# Binder mutations against a Rhodococcus ABC transport protein

The target is the ATP-binding component of a putative ABC transport protein from an unclassified Rhodococcus, or possibly one domain of it.

Target sequence: MLIARALMPEPKLLLLDEPSTGLDLAAREQLLTALDQVRRENPRLASVLVTHHIEEIPASTTHAILIRRGQVLAQGPIGEVLTSVRISECFEHGIEISAHHGRWAARALASV

Starting minibinder: MSKEEKENLKRALAEAVKDVLKGIKKEDVYYYSNSISEETREIFEAILESIDENPEDPFDNFFNFISKKKILILL

The predicted pose of the binder on its target:
């Protein structure tokens, strides 16, 4: 529904602010897979996704921008930006992140 | 959120999407927000209103580079 509606006016940019908030795991994964498919089928379509949750990052994402307290902390190719050090700084908490087949997972570290 | 923090966030988000928005008209943008934060929604809506001041960019090669980006903004 969301993706089909977004494509009807034939946009040049999708700007999606927290589109998977409130979805259960299966519905979230279906939405992210659909977005990956749209990005693949429409290579000239720009898209920006905004989220607070690392597990909501689609596999097709190419660039990331980390913002903390209204300041750009880091930006660039996603593999260079999404590091445990930068994510920990961004969320002000010890966080270990990992990537698997383009998808990201995060685990909070104990204490501090 | 303080007035200063809100203004800083507006500036950061505008800079973050500036290159992607270059040469794109407001009508070419599909905007959807499921955020409960009204501050983020107000900021993106203000950014979209400002697009009409710079509706086209004649640099086609630059548009192809920018329009291919699949960007994540993490707040």
């Amino acid at each position: 529904m969301l993706i089909a509606r977004a494509l009807m006016p034939e946009p040049k940019l999708l700007l999606l602010d927290e589109p998977s908030t409130g979805l259960d795991l299966a519905a979230r994964e279906q939405l992210l897979t659909a977005l990956d498919q749209v990005r693949r089928e429409n290579p000239r379509l720009a898209s920006v996704l905004v989220t607070h949750h690392i597990e909501e990052i689609p596999a097709s994402t190419t660039h990331a921008i980390l913002i903390r307290r209204g300041q750009v902390l880091a930006q660039g190719p996603i593999g260079e930006v999404l590091t445990s050090v930068r994510i920990s700084e961004c969320f002000e908490h010890g966080i270990e992140i990992s990537a698997h087949h383009g998808r990201w997972a995060a685990r909070a570290l104990a204490s501090v | 959120m303080s007035k200063e923090e809100k203004e800083n966030l507006k500036r950061a988000l505008a800079e973050a999407v500036k290159d992607v928005l270059k040469g794109i008209k407001k009508e070419d943008v599909y905007y959807y927000s499921n955020s409960i934060s009204e501050e983020t929604r107000e900021i993106f809506e203000a950014i979209l209103e400002s697009i009409d001041e710079n509706p086209e960019d004649p640099f086609d090669n630059f548009f192809n580079f920018i329009s291919k980006k699949k960007i994540l903004i993490l707040l």

All structures and changes in binding described here are computed predictions, unconfirmed by experiment.

## The first helix and the loops

Problem: Binder E5, in the first helix, has no steady target contact. What does E5K do?

Solution: Predicted affinity increases, and this mutant becomes the incumbent, the design on which further mutations are made. K5 only grazes target G70, but binder A12, V20 and S35 gain contacts with target V72, A46 and E18, respectively. Any benefit is probably indirect.

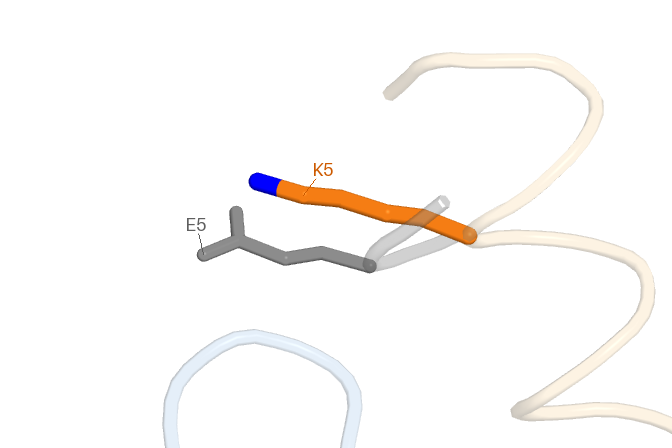
E5K, with the old binder overlaid on the new pose: the old side chain is gray, the new one orange, and target residues, blue elsewhere, are too distant to draw. The close-ups each come from a single predicted structure, whose polar contacts are dashed; only those that persist from model to model count as bonds in the text.

Problem: Binder loop residue S67 hydrogen-bonds to the backbone of target P43. How does S67A fare?

Solution: The mutation is predicted to be tolerated, without displacing the incumbent. Alanine rests against P43 instead, so the hydroxyl seems dispensable.

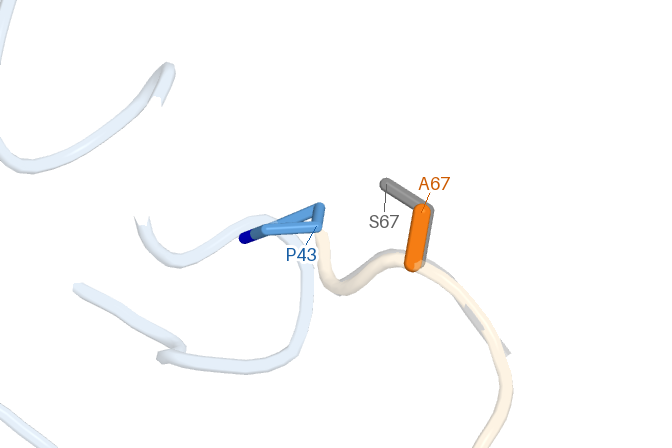
S67A beside target P43.

Problem: In the binder's loops, D28 pairs backbones with target K12 and L13, while K69 lies against target H63. What follows from D28E with K69Q?

Solution: Predicted affinity decreases sharply. E28 adds a salt bridge to K12 and Q69 a hydrogen bond to H63, while several contacts elsewhere disappear. Neither mutation can be blamed individually from this pair.

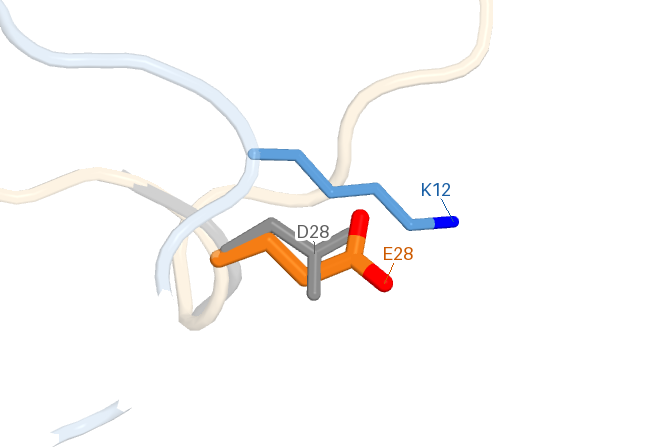
D28E beside target K12.

## The C-terminal strand and its approaches

Problem: Binder I73, in the second strand, packs against target V48, V50, I65 and I67 and pairs backbones with L49 and T51. Can I73L substitute?

Solution: The mutant is a far poorer predicted binder. The pose shifts, the T51 backbone bond goes, and leucine faces target L49, T51, I57 and A64. Isoleucine's beta-branched shape, well suited to strands, may help hold the original arrangement.

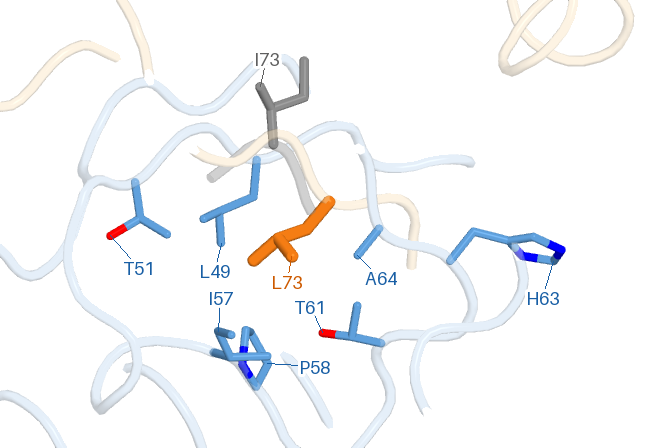
I73L among target L49, T51, I57 and A64.

Problem: Binder F44, in the second helix, touches target L15, L16, D17 and V50. What happens when F44L accompanies I73M?

Solution: The pair is predicted to be damaging. L44 loses target L16, and M73 keeps its backbone bonds but loses target V48 and I67. Thinner packing is a plausible cause, though the two effects are inseparable.

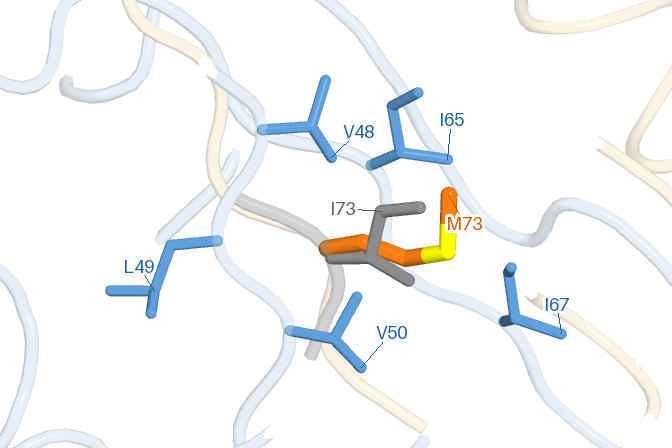
I73M with target V48, V50, I65 and I67.

Problem: The binder's terminal L75 packs against target V50, H52 and I67 and bonds to the T51 backbone. What does L75N do?

Solution: Predicted affinity decreases. The pose changes, placing N75 by target R39 and S47. A polar amide probably suits leucine's largely nonpolar site poorly.

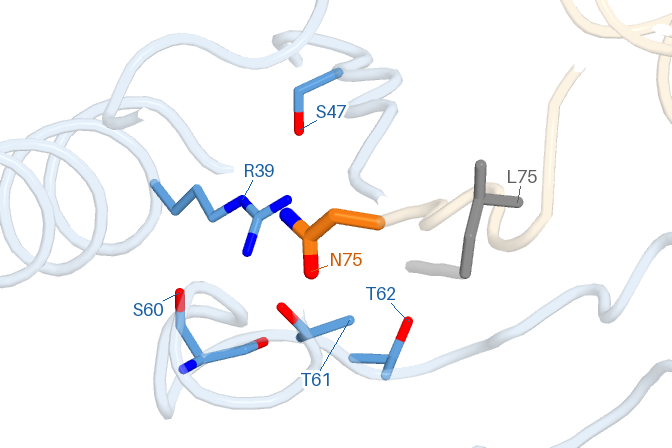
L75N near target R39 and S47, with the old binder overlaid on the new pose.

Problem: Binder K69 lies against target H63. How does K69Q fare alone?

Solution: It is predicted to be severely damaging to this incumbent. No reliable pose emerges, leaving no contacts to explain why.

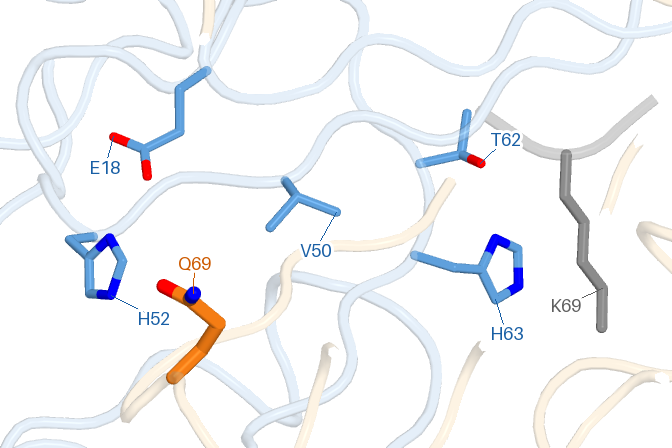
K69Q overlaid on the earlier pose, near target T62 and H63.

## Helix packing and strand pairing

Problem: Binder A12, in the first helix, touches target V72. What does the larger side chain of A12M bring?

Solution: Predicted affinity is essentially unchanged, and the incumbent stays. Methionine also touches V72, suggesting room for bulk but little reward.

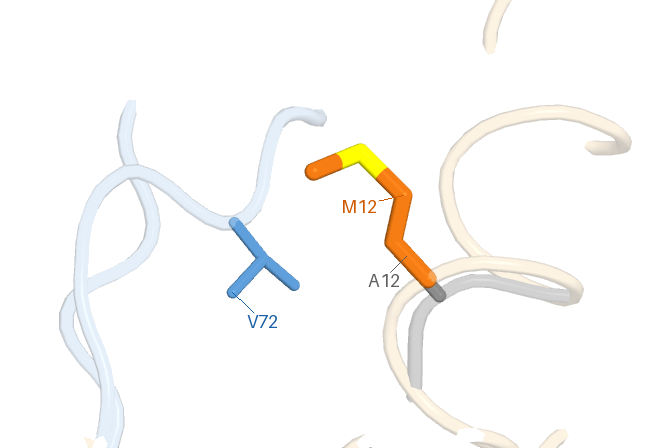
A12M beside target V72.

Problem: Binder S33, ending the first strand, hydrogen-bonds to target D17. What is the effect of S33P?

Solution: Predicted affinity decreases steeply. The pose moves, and proline merely brushes target D17 and P19. It has no hydrogen-bond donor for the aspartate and may also distort the strand.

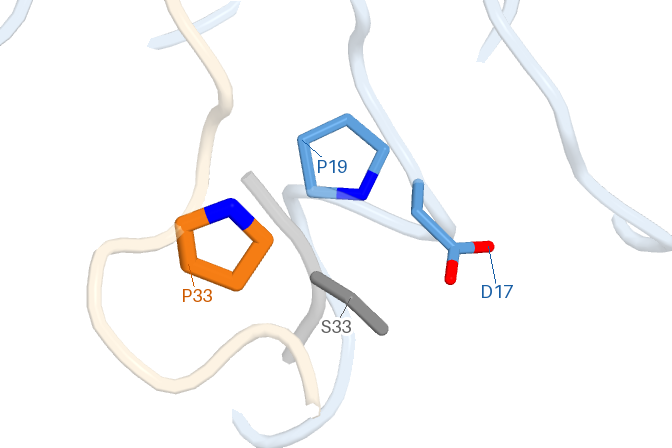
S33P near target D17 and P19, with the old binder overlaid on the new pose.

Problem: Binder Y30, in the first strand, packs against target A6, P11 and L14, and binder D28 against target K12. How do Y30V and D28E fare together?

Solution: This is a much poorer predicted binder. V30 keeps the same partners and backbone bonds, and E28 again forms a salt bridge with K12. Valine may cover less surface, but D28E could equally be responsible.

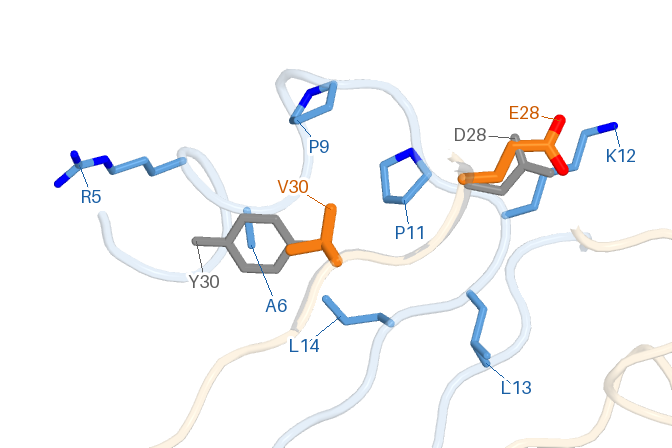
Y30V and D28E with target A6, P11, K12 and L14.

Problem: Binder D60, in the third helix, has no steady contact. Binder L74 packs against target T51, H52, I54, L66 and F91 and pairs backbones with I65 and I67. What about D60E with L74P?

Solution: The combination is predicted to be highly damaging, and no trustworthy pose results. Proline lacks the backbone NH used in strand pairing, making it the likelier, though unproven, cause.

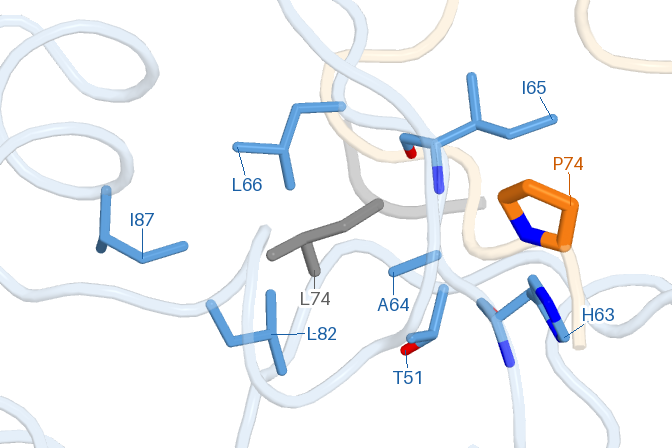
L74P overlaid on the earlier pose, near target T51, I65 and L66.

Problem: Binder F44 touches target L15, L16, D17 and V50. Binder I71, in the second strand, packs against target V48 and I65. What do F44I and I71V do together?

Solution: They are predicted to be advantageous, and the mutant becomes the incumbent. I44 retains only L15 and D17, while V71 keeps its packing and backbone bonds. The contacts do not explain the gain, and neither mutation earns sole credit.

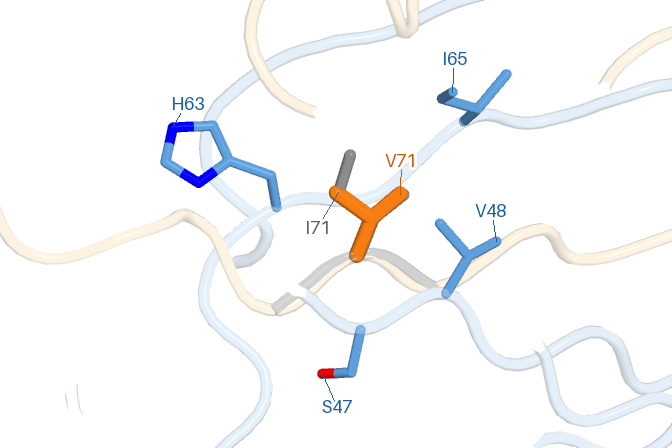
I71V with target S47, V48 and I65.

Problem: Binder L75 now packs against target H52 and I67 and bonds to the T51 backbone. How does L75N fare in this background?

Solution: Predicted affinity decreases greatly. N75 still touches I67 and bonds through its backbone to H52, but the T51 pairing is lost. Again, leucine seems the better anchor for the chain's end.

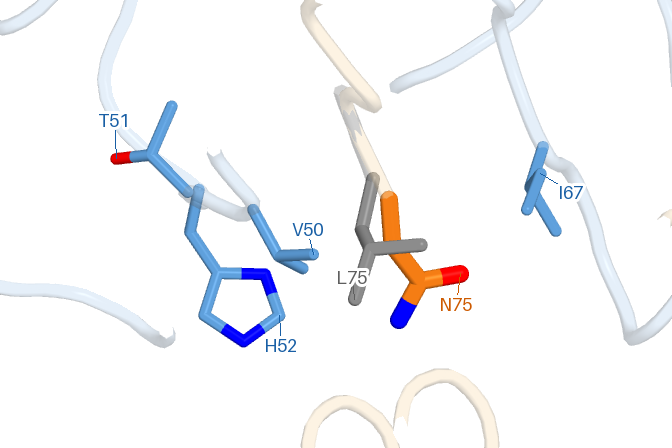
L75N with target T51, H52 and I67.

## The periphery and the strand's surroundings

Problem: Binder loop residue F65 only skims target R44. What does F65K change?

Solution: The mutation is predicted to be tolerated, and the incumbent stands. Lysine's contact is just as slight, probably too slight for its charge to matter.

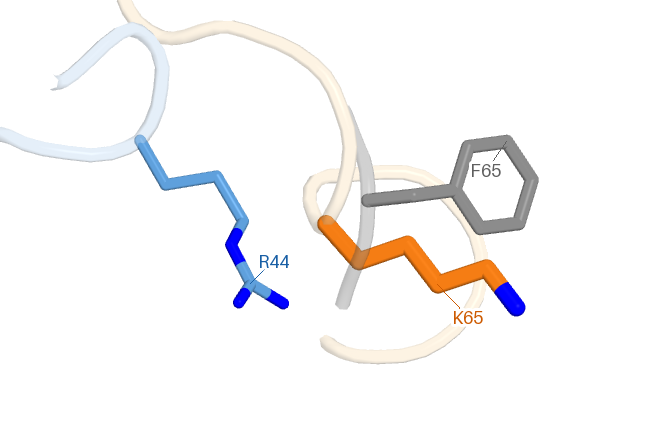
F65K near target R44.

Problem: Binder I43, in the second helix, packs against target I67. What follows from I43R?

Solution: The mutant is a far poorer predicted binder, with no dependable pose. A long, charged side chain probably fits badly against this nonpolar surface.

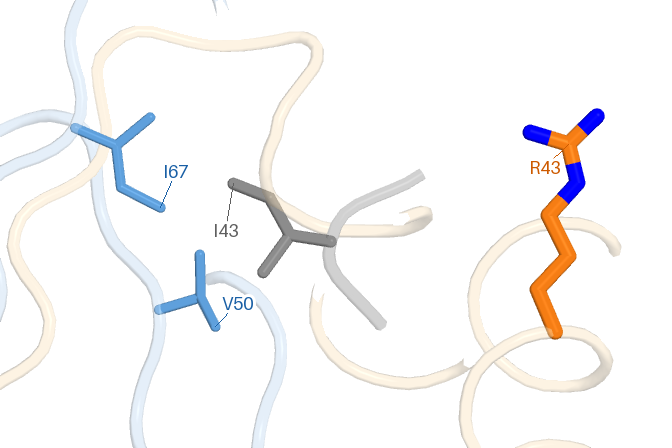
I43R overlaid on the earlier pose, near target V50 and I67.

Problem: Binder F59, in the third helix, makes no steady target contact. What does F59Y do?

Solution: Predicted affinity holds about level, so the incumbent remains. Tyrosine also makes no steady contact, presumably leaving its hydroxyl little to contribute.

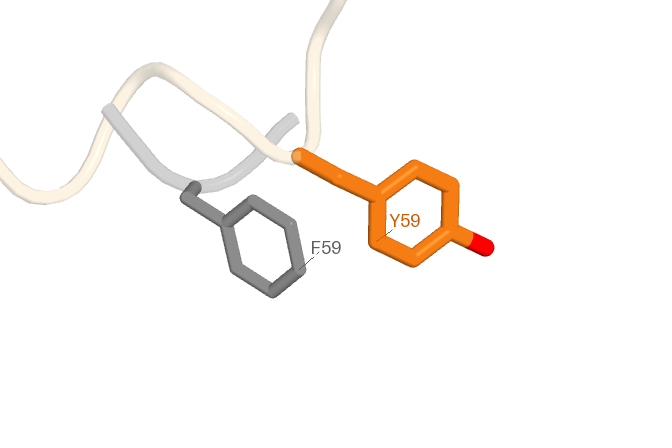
F59Y, with no target residue close enough to draw.

Problem: Binder K69 still lies against target H63. How does K69Q fare alongside I44 and V71?

Solution: Predicted affinity increases, giving a new incumbent. Q69 keeps the H63 contact, and binder L75 regains target V50. The contacts do not explain the reversal, but the mutation's effect evidently depends on its background.

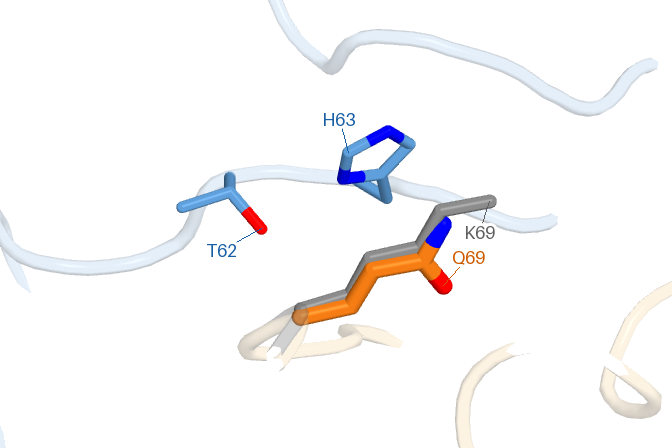
K69Q beside target T62 and H63.

Problem: Binder L74 packs against target T51, H52, I54 and L66. What is the effect of L74V?

Solution: It is predicted to be strongly damaging. Valine keeps the backbone pairing and touches target L66 and F91, but loses T51, H52 and I54. It is probably too short to fill the site.

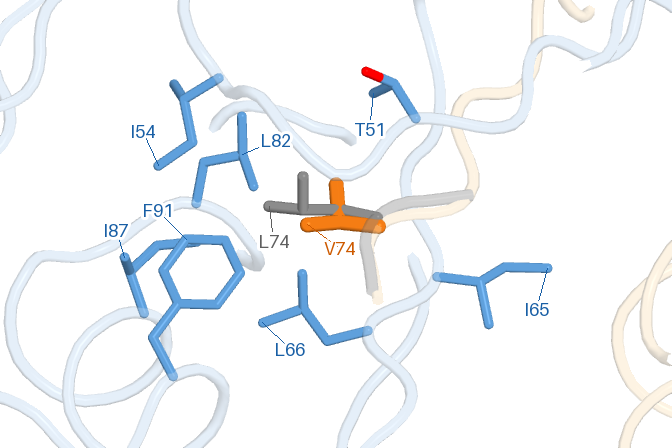
L74V among target T51, I54, L66 and F91.

## What the target favors

The best design carries E5K, F44I, I71V and K69Q. It is a far better predicted binder than the starting design, with a confidently modelled interface.

Best design: MSKEKKENLKRALAEAVKDVLKGIKKEDVYYYSNSISEETREIIEAILESIDENPEDPFDNFFNFISKQKVLILL

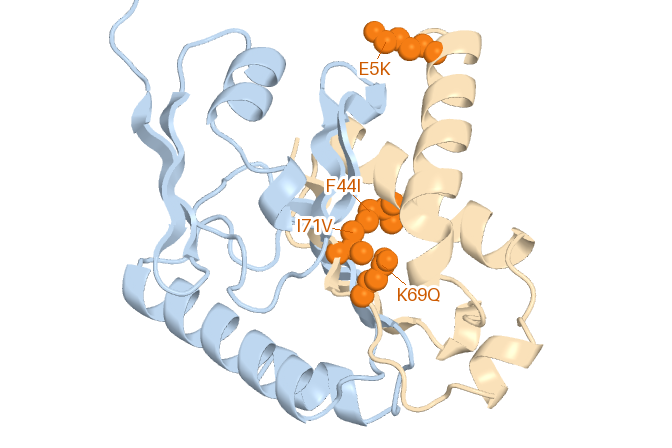
The complete complex, with the target pale blue, the binder pale orange and the mutated side chains as orange spheres.

The predictions favor a binder that pairs two strands with the target's backbone. Binder residues 28 to 34 run along target K12 to D17, with Y30 and Y32 supplying aromatic packing and S33 donating a hydrogen bond to target D17. Binder residues 70 to 75 slot between target S47 to T51 and T62 to I67. Here the preference is for specific nonpolar shapes: valine or isoleucine at 71, isoleucine at 73, and leucine at 74 and 75. Binder I43 and I44 add nonpolar cover over target I67 and L15.

Binder positions 12, 59, 65 and 67 tolerate the substitutions tried, lysine is preferred to glutamate at 5, and glutamine at 69 helps only in the background containing I44 and V71. The predictions disfavor proline in the strands, a shorter residue at 74, and the polar or charged replacements at 75 and 43. An added salt bridge at 28 does not rescue either mutant that carries it.